# Changes to an antibody Fv against a Holliday junction resolvase

The target is a Holliday junction resolvase from Bifidobacterium: MTRTRNRKTAKGNGTRMETAVETYLKWALDDKRIQRLRLHGNKDVGDIGNVYFHGQPVCVEVKWTQTMNAPQHMREALVEAGNMDSPYPWVIQKKNGIGLTSTHRLGQQHAYTTTEVLENMLTLSPPALRARIKPEPLGRNKTMRLITLQDFALILNSGLPLGPKEKEW

The starting Fv, numbered sequentially along each chain: VH: EVQLVQSGAEVKKPGSSVKVSCKASGGSVSDFGVSWVRQAPGQGLEWMGGITVSFGSTNYAQKFQGRVTITADESTSTAYMELSSLRSEDTAVYYCARVLRDGNGLDSWGQGTLVTVSS VL: NFMLTQPHSVSESPGKTVTISCTRSSGSIGFIFVYWYQQRPGSAPTTVIYRGNERPSGVPDRFSGSIDSSSNSASLTISGLKTEDEADYYCQSYDPRKHALVFGGGTKLTVL

Computed backbone of the complex, before any changes:
Amino acid sequence: MTRTRNRKTAKGNGTRMETAVETYLKWALDDKRIQRLRLHGNKDVGDIGNVYFHGQPVCVEVKWTQTMNAPQHMREALVEAGNMDSPYPWVIQKKNGIGLTSTHRLGQQHAYTTTEVLENMLTLSPPALRARIKPEPLGRNKTMRLITLQDFALILNSGLPLGPKEKEW
Amino acid sequence: EVQLVQSGAEVKKPGSSVKVSCKASGGSVSDFGVSWVRQAPGQGLEWMGGITVSFGSTNYAQKFQGRVTITADESTSTAYMELSSLRSEDTAVYYCARVLRDGNGLDSWGQGTLVTVSS
Amino acid sequence: NFMLTQPHSVSESPGKTVTISCTRSSGSIGFIFVYWYQQRPGSAPTTVIYRGNERPSGVPDRFSGSIDSSSNSASLTISGLKTEDEADYYCQSYDPRKHALVFGGGTKLTVL
């Protein structure tokens, strides 16, 4: 049986990834207000709403594509962040070979933003958390930085432990 | 549901130290941050510092830097605040509170510990 | 560095509505979350508002929070005042550059 990707599979994967990221962040931040944005209108403002970093909105764009097209998806996130007046554009990308079925596997998914955005957020983060996070360069000119979804959540959580442990899956 | 229970009231002489405990139930101090806030008689709330046990991270208000030490014991689920070189102005009720997951706010306040510093 | 300034006291009659302000000295109030605590005489504080406008479980919906950009302030509004609302109220935020909590000076609410 060959794997054939079509519009229905790609659309279903996108929705599944958004739902998984919503569920993970709700748990990780213990915040019931975090939710998928259902209708975008004429201006896109990201895929997950009510995400904040020290009172400022975070624009969360979610992608599940065969090839990580980081330059294009980062440009999209920058536009969407502008539409919602967010200083923090982020892309959460499904990592090939890592499923969506547990908090551990979801924590391994890709999260990336520009070098400047990440450094600004780490400057506002506790020093111990900043020392833990090991960003990888991403993109042709190394203009982006890649971390895990778990580390992204830890930044948003000010280094406090993620989620109620009894509700892990 | 997290509950924080503090040690009892203390009377101290100037120049000595006090160590107040804050024991968590319904959760472990390793799962959340603990912040310490004091209130002198007739005065407002004053932040002293806090600890995030999972990262071994402490932060202290500048006013108390050098006099306050905040620690935790994961095995007993207890946080501690020690204030040294006590003065009469340190007479206050000392509270611990759980730091909310956003790292910005507090809930689950302890009952408070009165520390009286007198000669 | 910023400070949060509250009126020293406010009073109002049972059944009426009161608003307690919390003014940020520098930088925009819209760039921080504001938390509100109630402290009845002789008691520890309790949290009545998270992140500017969220209520913890068990806090009545007559308590609400808001932001006013023009005055650079946050507000706690208590409608349908009850005598049990008589307490001190503190606003609080966080300064991530100092890694420090910032409290307002507190407001004594008297219900006459």
């Amino acid at each position: 049986m060959t794997r054939t990707r079509n519009r229905k599979t790609a659309k279903g994967n996108g929705t599944r990834m958004e739902t998984a990221v919503e569920t993970y962040l709700k748990w990780a931040l213990d915040d019931k207000r975090i939710q998928r944005l259902r209708l975008h209108g004429n201006k896109d403002v990201g895929d997950i709403g009510n995400v904040y970093f020290h009172g400022q909105p975070v624009c969360v764009e979610v992608k599940w594509t065969q090839t990580m097209n980081a330059p294009q998806h980062m440009r999209e996130a920058l536009v969407e962040a502008g539409n919602m007046d967010s200083p923090y554009p982020w892309v959460i990308q499904k990592k090939n070979g890592i499923g969506l079925t547990s908090t551990h596997r979801l924590g391994q998914q890709h999260a990336y933003t520009t070098t400047e955005v990440l450094e600004n957020m780490l400057t506002l983060s506790p020093p111990a958390l900043r020392a833990r996070i090991k960003p990888e360069p991403l993109g042709r000119n190394k203009t982006m930085r890649l971390i895990t979804l778990q580390d992204f959540a830890l930044i948003l959580n000010s280094g406090l432990p993620l989620g109620p442990k009894e509700k892990e899956w | 549901e997290v509950q924080l229970v503090q040690s009892g009231a203390e009377v101290k002489k100037p120049g000595s130290s006090v160590k107040v405990s804050c024991k968590a139930s319904g959760g472990s101090v390793s799962d959340f941050g603990v912040s310490w806030v004091r209130q002198a008689p007739g005065q407002g709330l004053e932040w002293m510092g806090g600890i995030t046990v999972s990262f071994g991270s402490t932060n202290y208000a500048q006013k108390f830097q050098g006099r306050v030490t905040i620690t935790a014991d994961e095995s007993t689920s207890t946080a501690y605040m020690e204030l040294s070189s006590l003065r009469s102005e340190d007479t206050a009720v000392y509270y611990c509170a759980r730091v909310l997951r956003d790292g910005n706010g507090l809930d689950s306040w302890g009952q408070g510990t009165l520390v009286t510093v007198s000669s | 560095n910023f400070m949060l300034t509250q009126p020293h006291s406010v009073s109002e009659s049972p059944g009426k509505t009161v608003t307690i302000s919390c003014t940020r000295s520098s930088g925009s109030i819209g760039f921080i979350f504001v938390y509100w605590y109630q402290q009845r005489p002789g008691s520890a504080p309790t949290t009545v508002i998270y992140r500017g406008n969220e209520r913890p479980s068990g806090v009545p919906d007559r308590f609400s929070g808001s932001i006013d950009s023009s005055s650079n302030s946050a507000s706690l509004t208590i409608s349908g005042l009850k005598t049990e609302d008589e307490a001190d109220y503190y606003c609080q935020s966080y300064d991530p550059r100092k890694h420090a909590l910032v409290f307002g000076g507190g407001t004594k609410l008297t219900v006459l």

Every structure and outcome here is computed, and none is measured.

## VH V to Y at position 99, VL P to R at position 96

Would these changes strengthen the modelled grip on the target?

No, the predicted grip is far weaker, and the starting design remains the template. VH V99 grazes target L160, while VL P96 rests against target H54 and L124. Larger side chains may crowd these spots, but the mutant has no reliable pose, and neither change can be blamed alone.

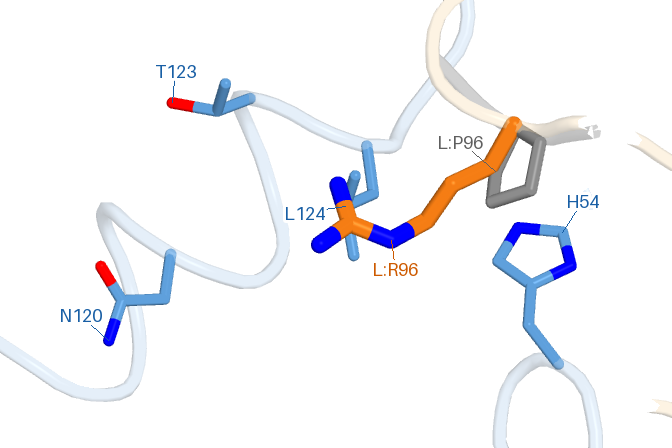
VL P to R at position 96 is overlaid on the template's pose, old side chain gray and new orange, with target H54, N120, T123 and L124 in blue. Only one of the repeated predictions is pictured each time, with dashes for its possible hydrogen bonds; some don't hold up in repeat predictions, and the text doesn't count them.

## VH G to A at position 103

Is this change neutral for predicted binding?

No, it is predicted to be very detrimental. VH G103 lightly touches target S158 and L160, and with alanine the Fv's placement becomes uncertain. There may be no room for a methyl group, or CDR-H3 may need glycine's backbone freedom.

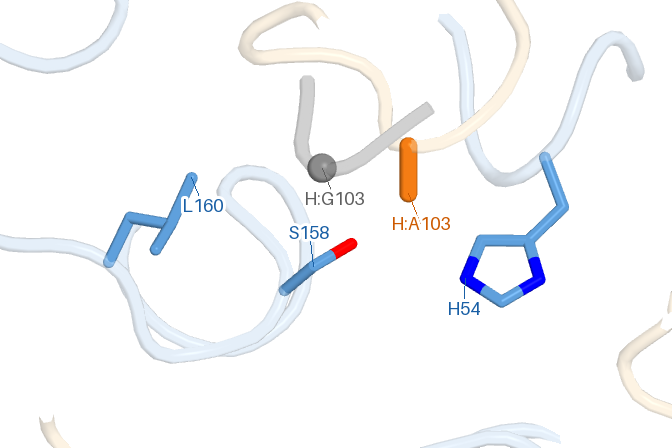
VH G to A at position 103 appears with target H54, S158 and L160.

## VH T to Y at position 52

Is this mutant a gain or a loss for computed binding?

Seemingly a large loss, as computed. VH T52 sits against target L160, whereas the tyrosine mutant gives no trustworthy complex. A phenol ring is probably too bulky where compact threonine fits.

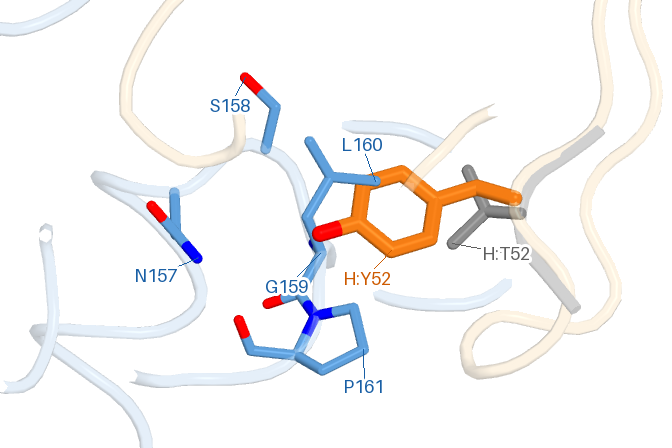
VH T to Y at position 52 is overlaid on the template's pose beside target N157 through P161.

## VL H to V at position 99

What is this change predicted to do to complex formation?

Complex formation is predicted to be strongly disfavoured. VL H99 only skims target L124 through P127, and valine leaves the pose unresolved. Such light contacts do not explain so large a loss.

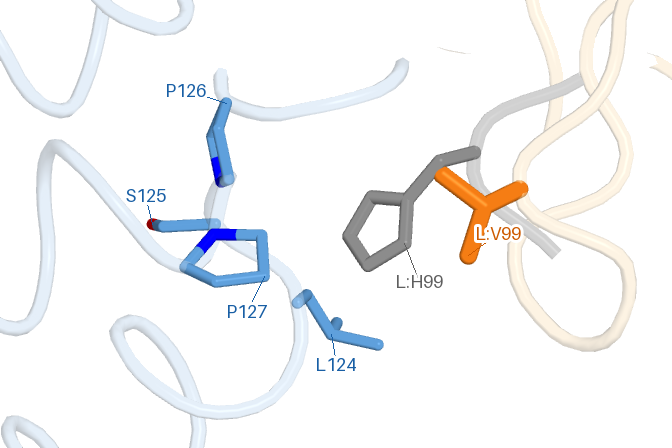
VL H to V at position 99 is overlaid on the template's pose beside target L124 through P127.

## VL F to W at position 33

If the budget covers only mutants expected to bind better, does this one qualify?

It doesn't; predicted binding drops sharply. VL F33 lies against target Y52 and G55. Tryptophan keeps the aromatic character yet yields no dependable pose, suggesting that its larger ring system does not fit.

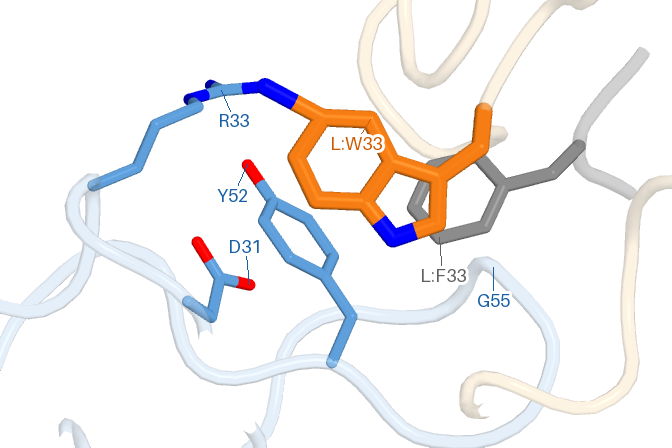
VL F to W at position 33 appears with target D31, R33, Y52 and G55.

## VH R to H at position 101, VH N to F at position 104

Would this pair tighten the Fv's modelled hold?

No, the modelled hold loosens greatly. VH R101 forms a salt bridge with target D30, touches G163 and hydrogen bonds to the P161 backbone, while VH N104 hydrogen bonds to target H54. The mutant cannot be placed reliably, and this pair alone cannot separate the two effects.

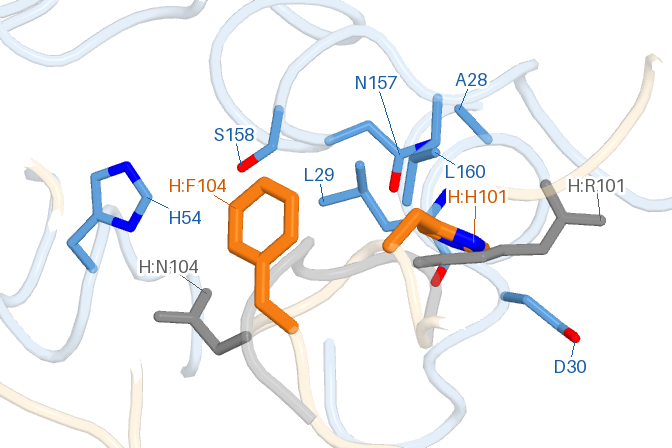
VH R to H at position 101 and N to F at position 104 are overlaid on the template's pose near target L29, D30, H54 and S158.

## VL R to S at position 97

Is this change neutral as far as predicted binding goes?

No, it is predicted to be beneficial, and this mutant becomes the template. Arginine and serine both merely brush target L124, so the contacts do not explain the gain.

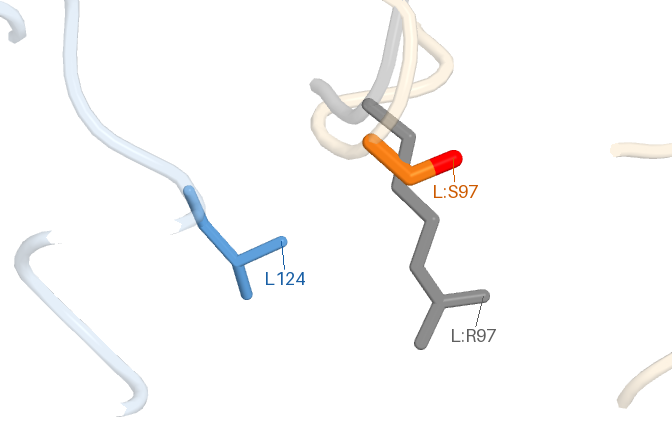
VL R to S at position 97 appears with target L124.

## VH L to F at position 100

Does this mutant look like a predicted gain or loss?

Seemingly a loss in predicted binding. VH L100 grazes target L160, whereas phenylalanine leans on target W169. Next door, VH R101 loses contact with target G163 and trades its hydrogen bond to the target backbone at P161 for one at L29. The ring may win its new contact at the cost of shifting CDR-H3.

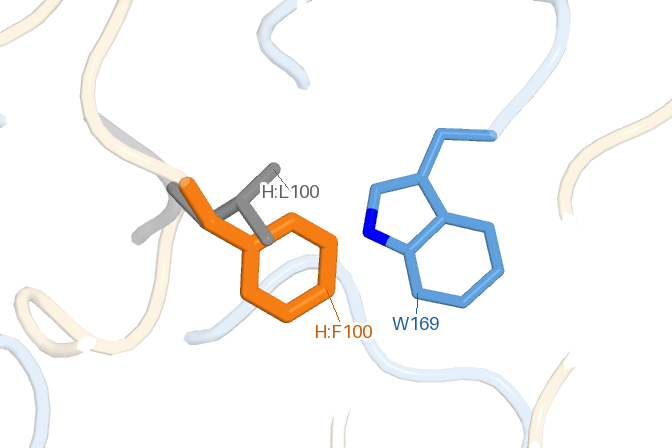
VH L to F at position 100 appears with target W169.

## VH S to V at position 30

How is complex formation expected to respond to this change?

It is predicted to be disfavoured. Either residue makes only glancing contact with target P161, and VH R101 even gains a hydrogen bond to the backbone of target G163. The contacts leave this loss unexplained.

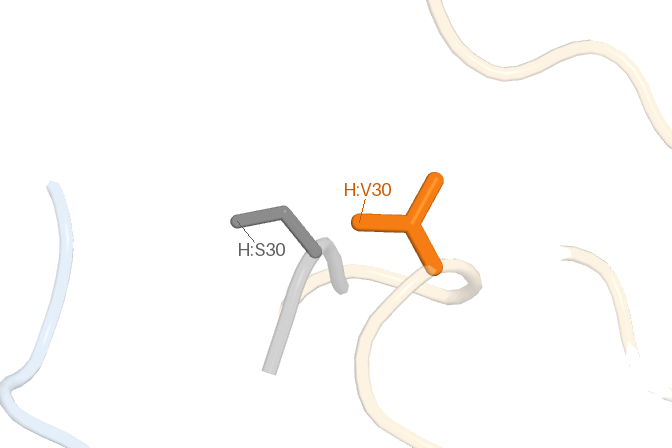
VH S to V at position 30 appears with no target residue close enough to draw.

## VH G to R at position 103, VL S to D at position 97

With funds only for predicted improvements, does this pair make the cut?

It doesn't; predicted binding falls steeply, and no credible pose emerges. In the template, VH G103 brushes target S158 and VL S97 brushes target L124. Since even alanine fares badly at VH 103, arginine is a plausible culprit, but the aspartate may contribute too.

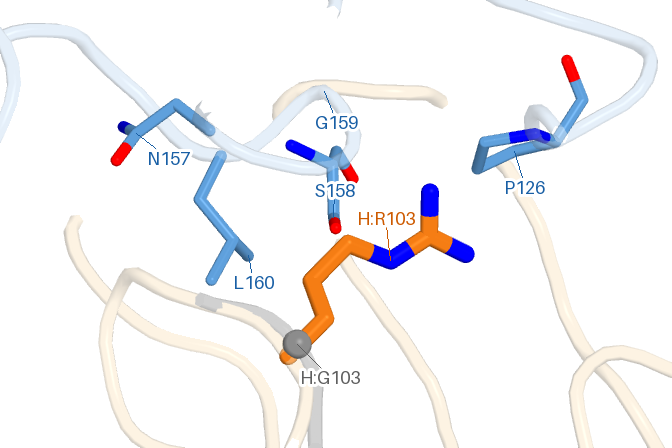
VH G to R at position 103 is overlaid on the template's pose beside target P126 and N157 through L160.

## VH R to H at position 101

Would this change, made alone, strengthen the computed grip?

No, it greatly weakens the computed grip. In the current template, VH R101 lies against target L29, D30 and G163, with its salt bridge to D30 and hydrogen bond to the P161 backbone. The mutant has no reliable pose. Histidine, shorter and mostly uncharged, probably cannot span those partners.

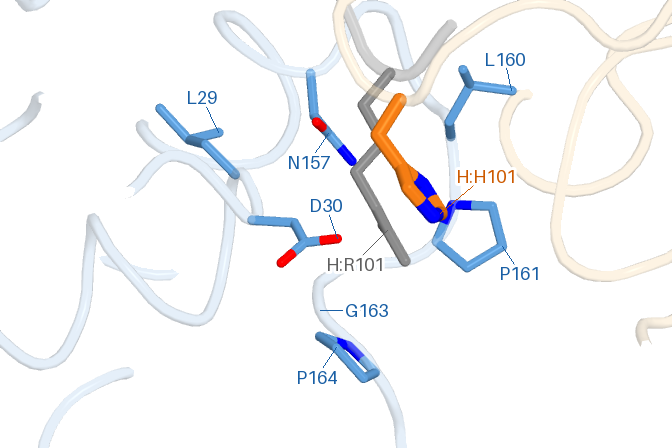
VH R to H at position 101 is overlaid on the template's pose near target L29, D30, P161 and G163.

## VH N to F at position 104

Is this change on its own neutral for modelled binding?

No, it is predicted to be highly detrimental, so either half of the earlier pair suffices for a large loss. Phenylalanine's side chain cannot reproduce asparagine's hydrogen bond to target H54, and its bulk may also crowd the site. The pose is too uncertain to say which matters more.

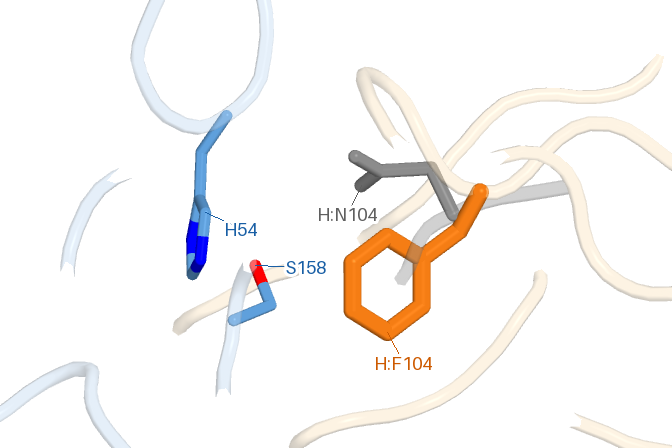
VH N to F at position 104 appears with target H54 and S158.

## VH F to P at position 55

Would you call this mutant a gain or a loss for predicted binding?

Seemingly a heavy loss, going by the prediction. VH F55 covers target A128, L129, R132 and G159, while the proline mutant finds no convincing placement. Proline offers less nonpolar surface and restricts the backbone, which may distort CDR-H2.

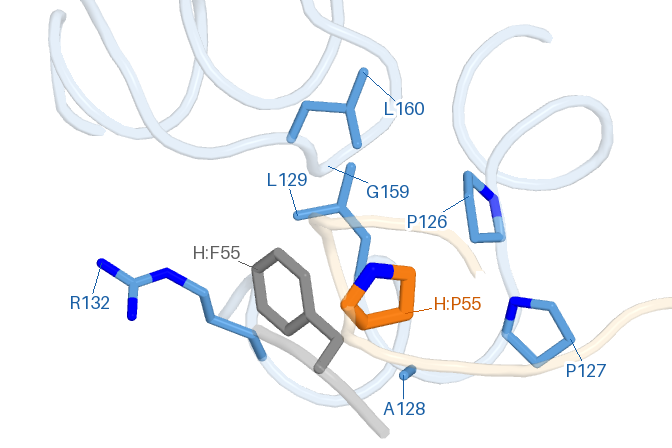
VH F to P at position 55 is overlaid on the template's pose near target A128, L129, R132 and G159.

## VH D to N at position 102

What is the prediction for complex formation with this change?

Complex formation is predicted to be favoured, and the mutant becomes the template. The aspartate hydrogen bonds through its backbone to target S158. Asparagine instead makes a backbone hydrogen bond to target N157, nestles against L29 and hydrogen bonds to D31. A neutral amide can donate to that acidic target residue, which an aspartate would probably repel.

Elsewhere, VH T52 replaces VH S54 against target P161, VH V99 settles on target L160, and VH R101 hydrogen bonds to the backbone of target G163. VH N104 loses its bond to target H54, and VL R51 no longer sits near the like charge of target R33.

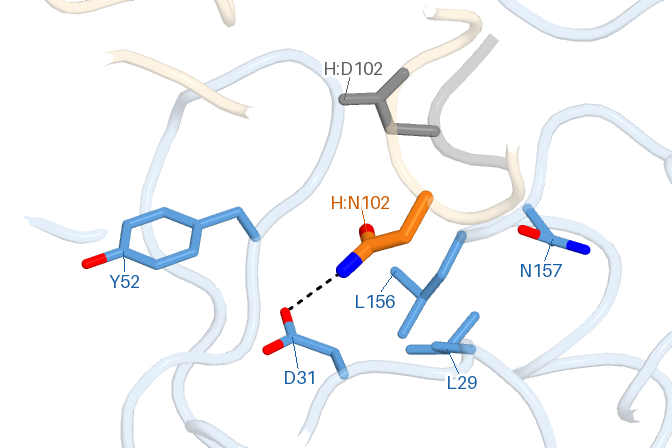
VH D to N at position 102 appears with target L29, D31, Y52, L156 and N157.

## VH F to L at position 55, VL I to G at position 32

On a budget reserved for better predicted binding, does this pair qualify?

It qualifies; predicted binding goes up, and both changes are kept. VH L55 retains the contacts with target L129 and G159, giving up R132 and picking up A128. VL I32 grazes target H54 and G55, whereas glycine has no consistent contact.

Neighbouring VL F31 shifts from target Q56 to Y52 and gains a backbone-to-backbone hydrogen bond with target G55, perhaps because glycine frees the loop. VH R101 adds target P164, while VH T52 leaves target P161 and VL N53 loses a hydrogen bond to target R33. Neither change can be credited alone.

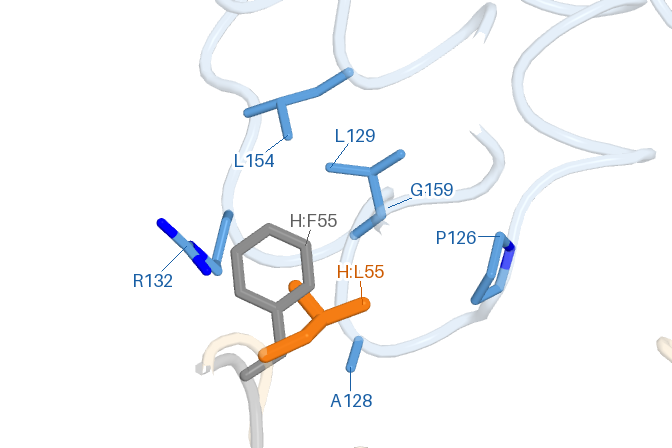
VH F to L at position 55 appears with target A128, L129, R132 and G159.

## The overall best design and what the predictions favour

The best design is predicted to bind far better than the start. It carries VH F to L at position 55 and D to N at position 102, plus VL I to G at position 32 and R to S at position 97.

Its sequence is: VH: EVQLVQSGAEVKKPGSSVKVSCKASGGSVSDFGVSWVRQAPGQGLEWMGGITVSLGSTNYAQKFQGRVTITADESTSTAYMELSSLRSEDTAVYYCARVLRNGNGLDSWGQGTLVTVSS VL: NFMLTQPHSVSESPGKTVTISCTRSSGSIGFGFVYWYQQRPGSAPTTVIYRGNERPSGVPDRFSGSIDSSSNSASLTISGLKTEDEADYYCQSYDPSKHALVFGGGTKLTVL

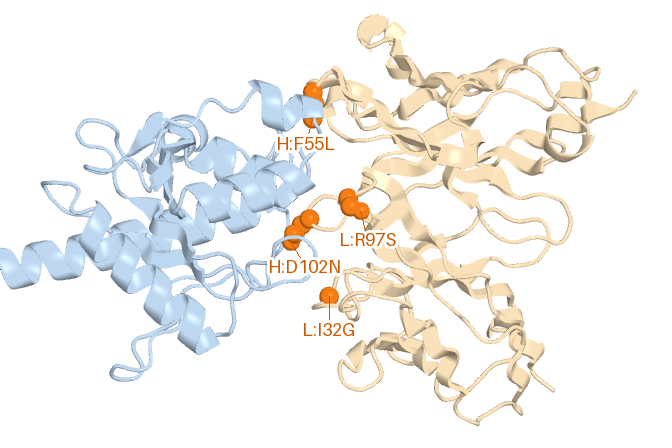
The whole final complex shows the target in pale blue and the Fv in pale orange, with side chains that differ from the start as orange spheres.

The predictions favour a CDR-H3 that bridges target L29 to D31 and the target stretch from N157 to P164. That means a long arginine at VH 101, a neutral hydrogen bond donor at VH 102 and glycine at VH 103. In the final model, VH R101 works through packing and bonds to the target backbone, without its earlier salt bridge. Polar asparagine suits VH 104, where it now bonds to target S158.

Around this loop, they favour compact VH T52 and V99 on target L160, and a nonpolar side chain such as leucine at VH 55 against target L129. Phenylalanines at VL 31 and 33 cover target Y52, while VL Y94 and P96 meet target H54. VL H99 rests on target S125 and P127. VL R51 and E54 form salt bridges with target D31 and R33 respectively, though each also lies near a like charge.

The predictions discourage added bulk at VH 52, 100, 103 and 104 and at VL 33. They also disfavour histidine at VH 101, proline at VH 55, and valine at VH 30 or VL 99. Light contact with this target is no assurance that a position is free to change.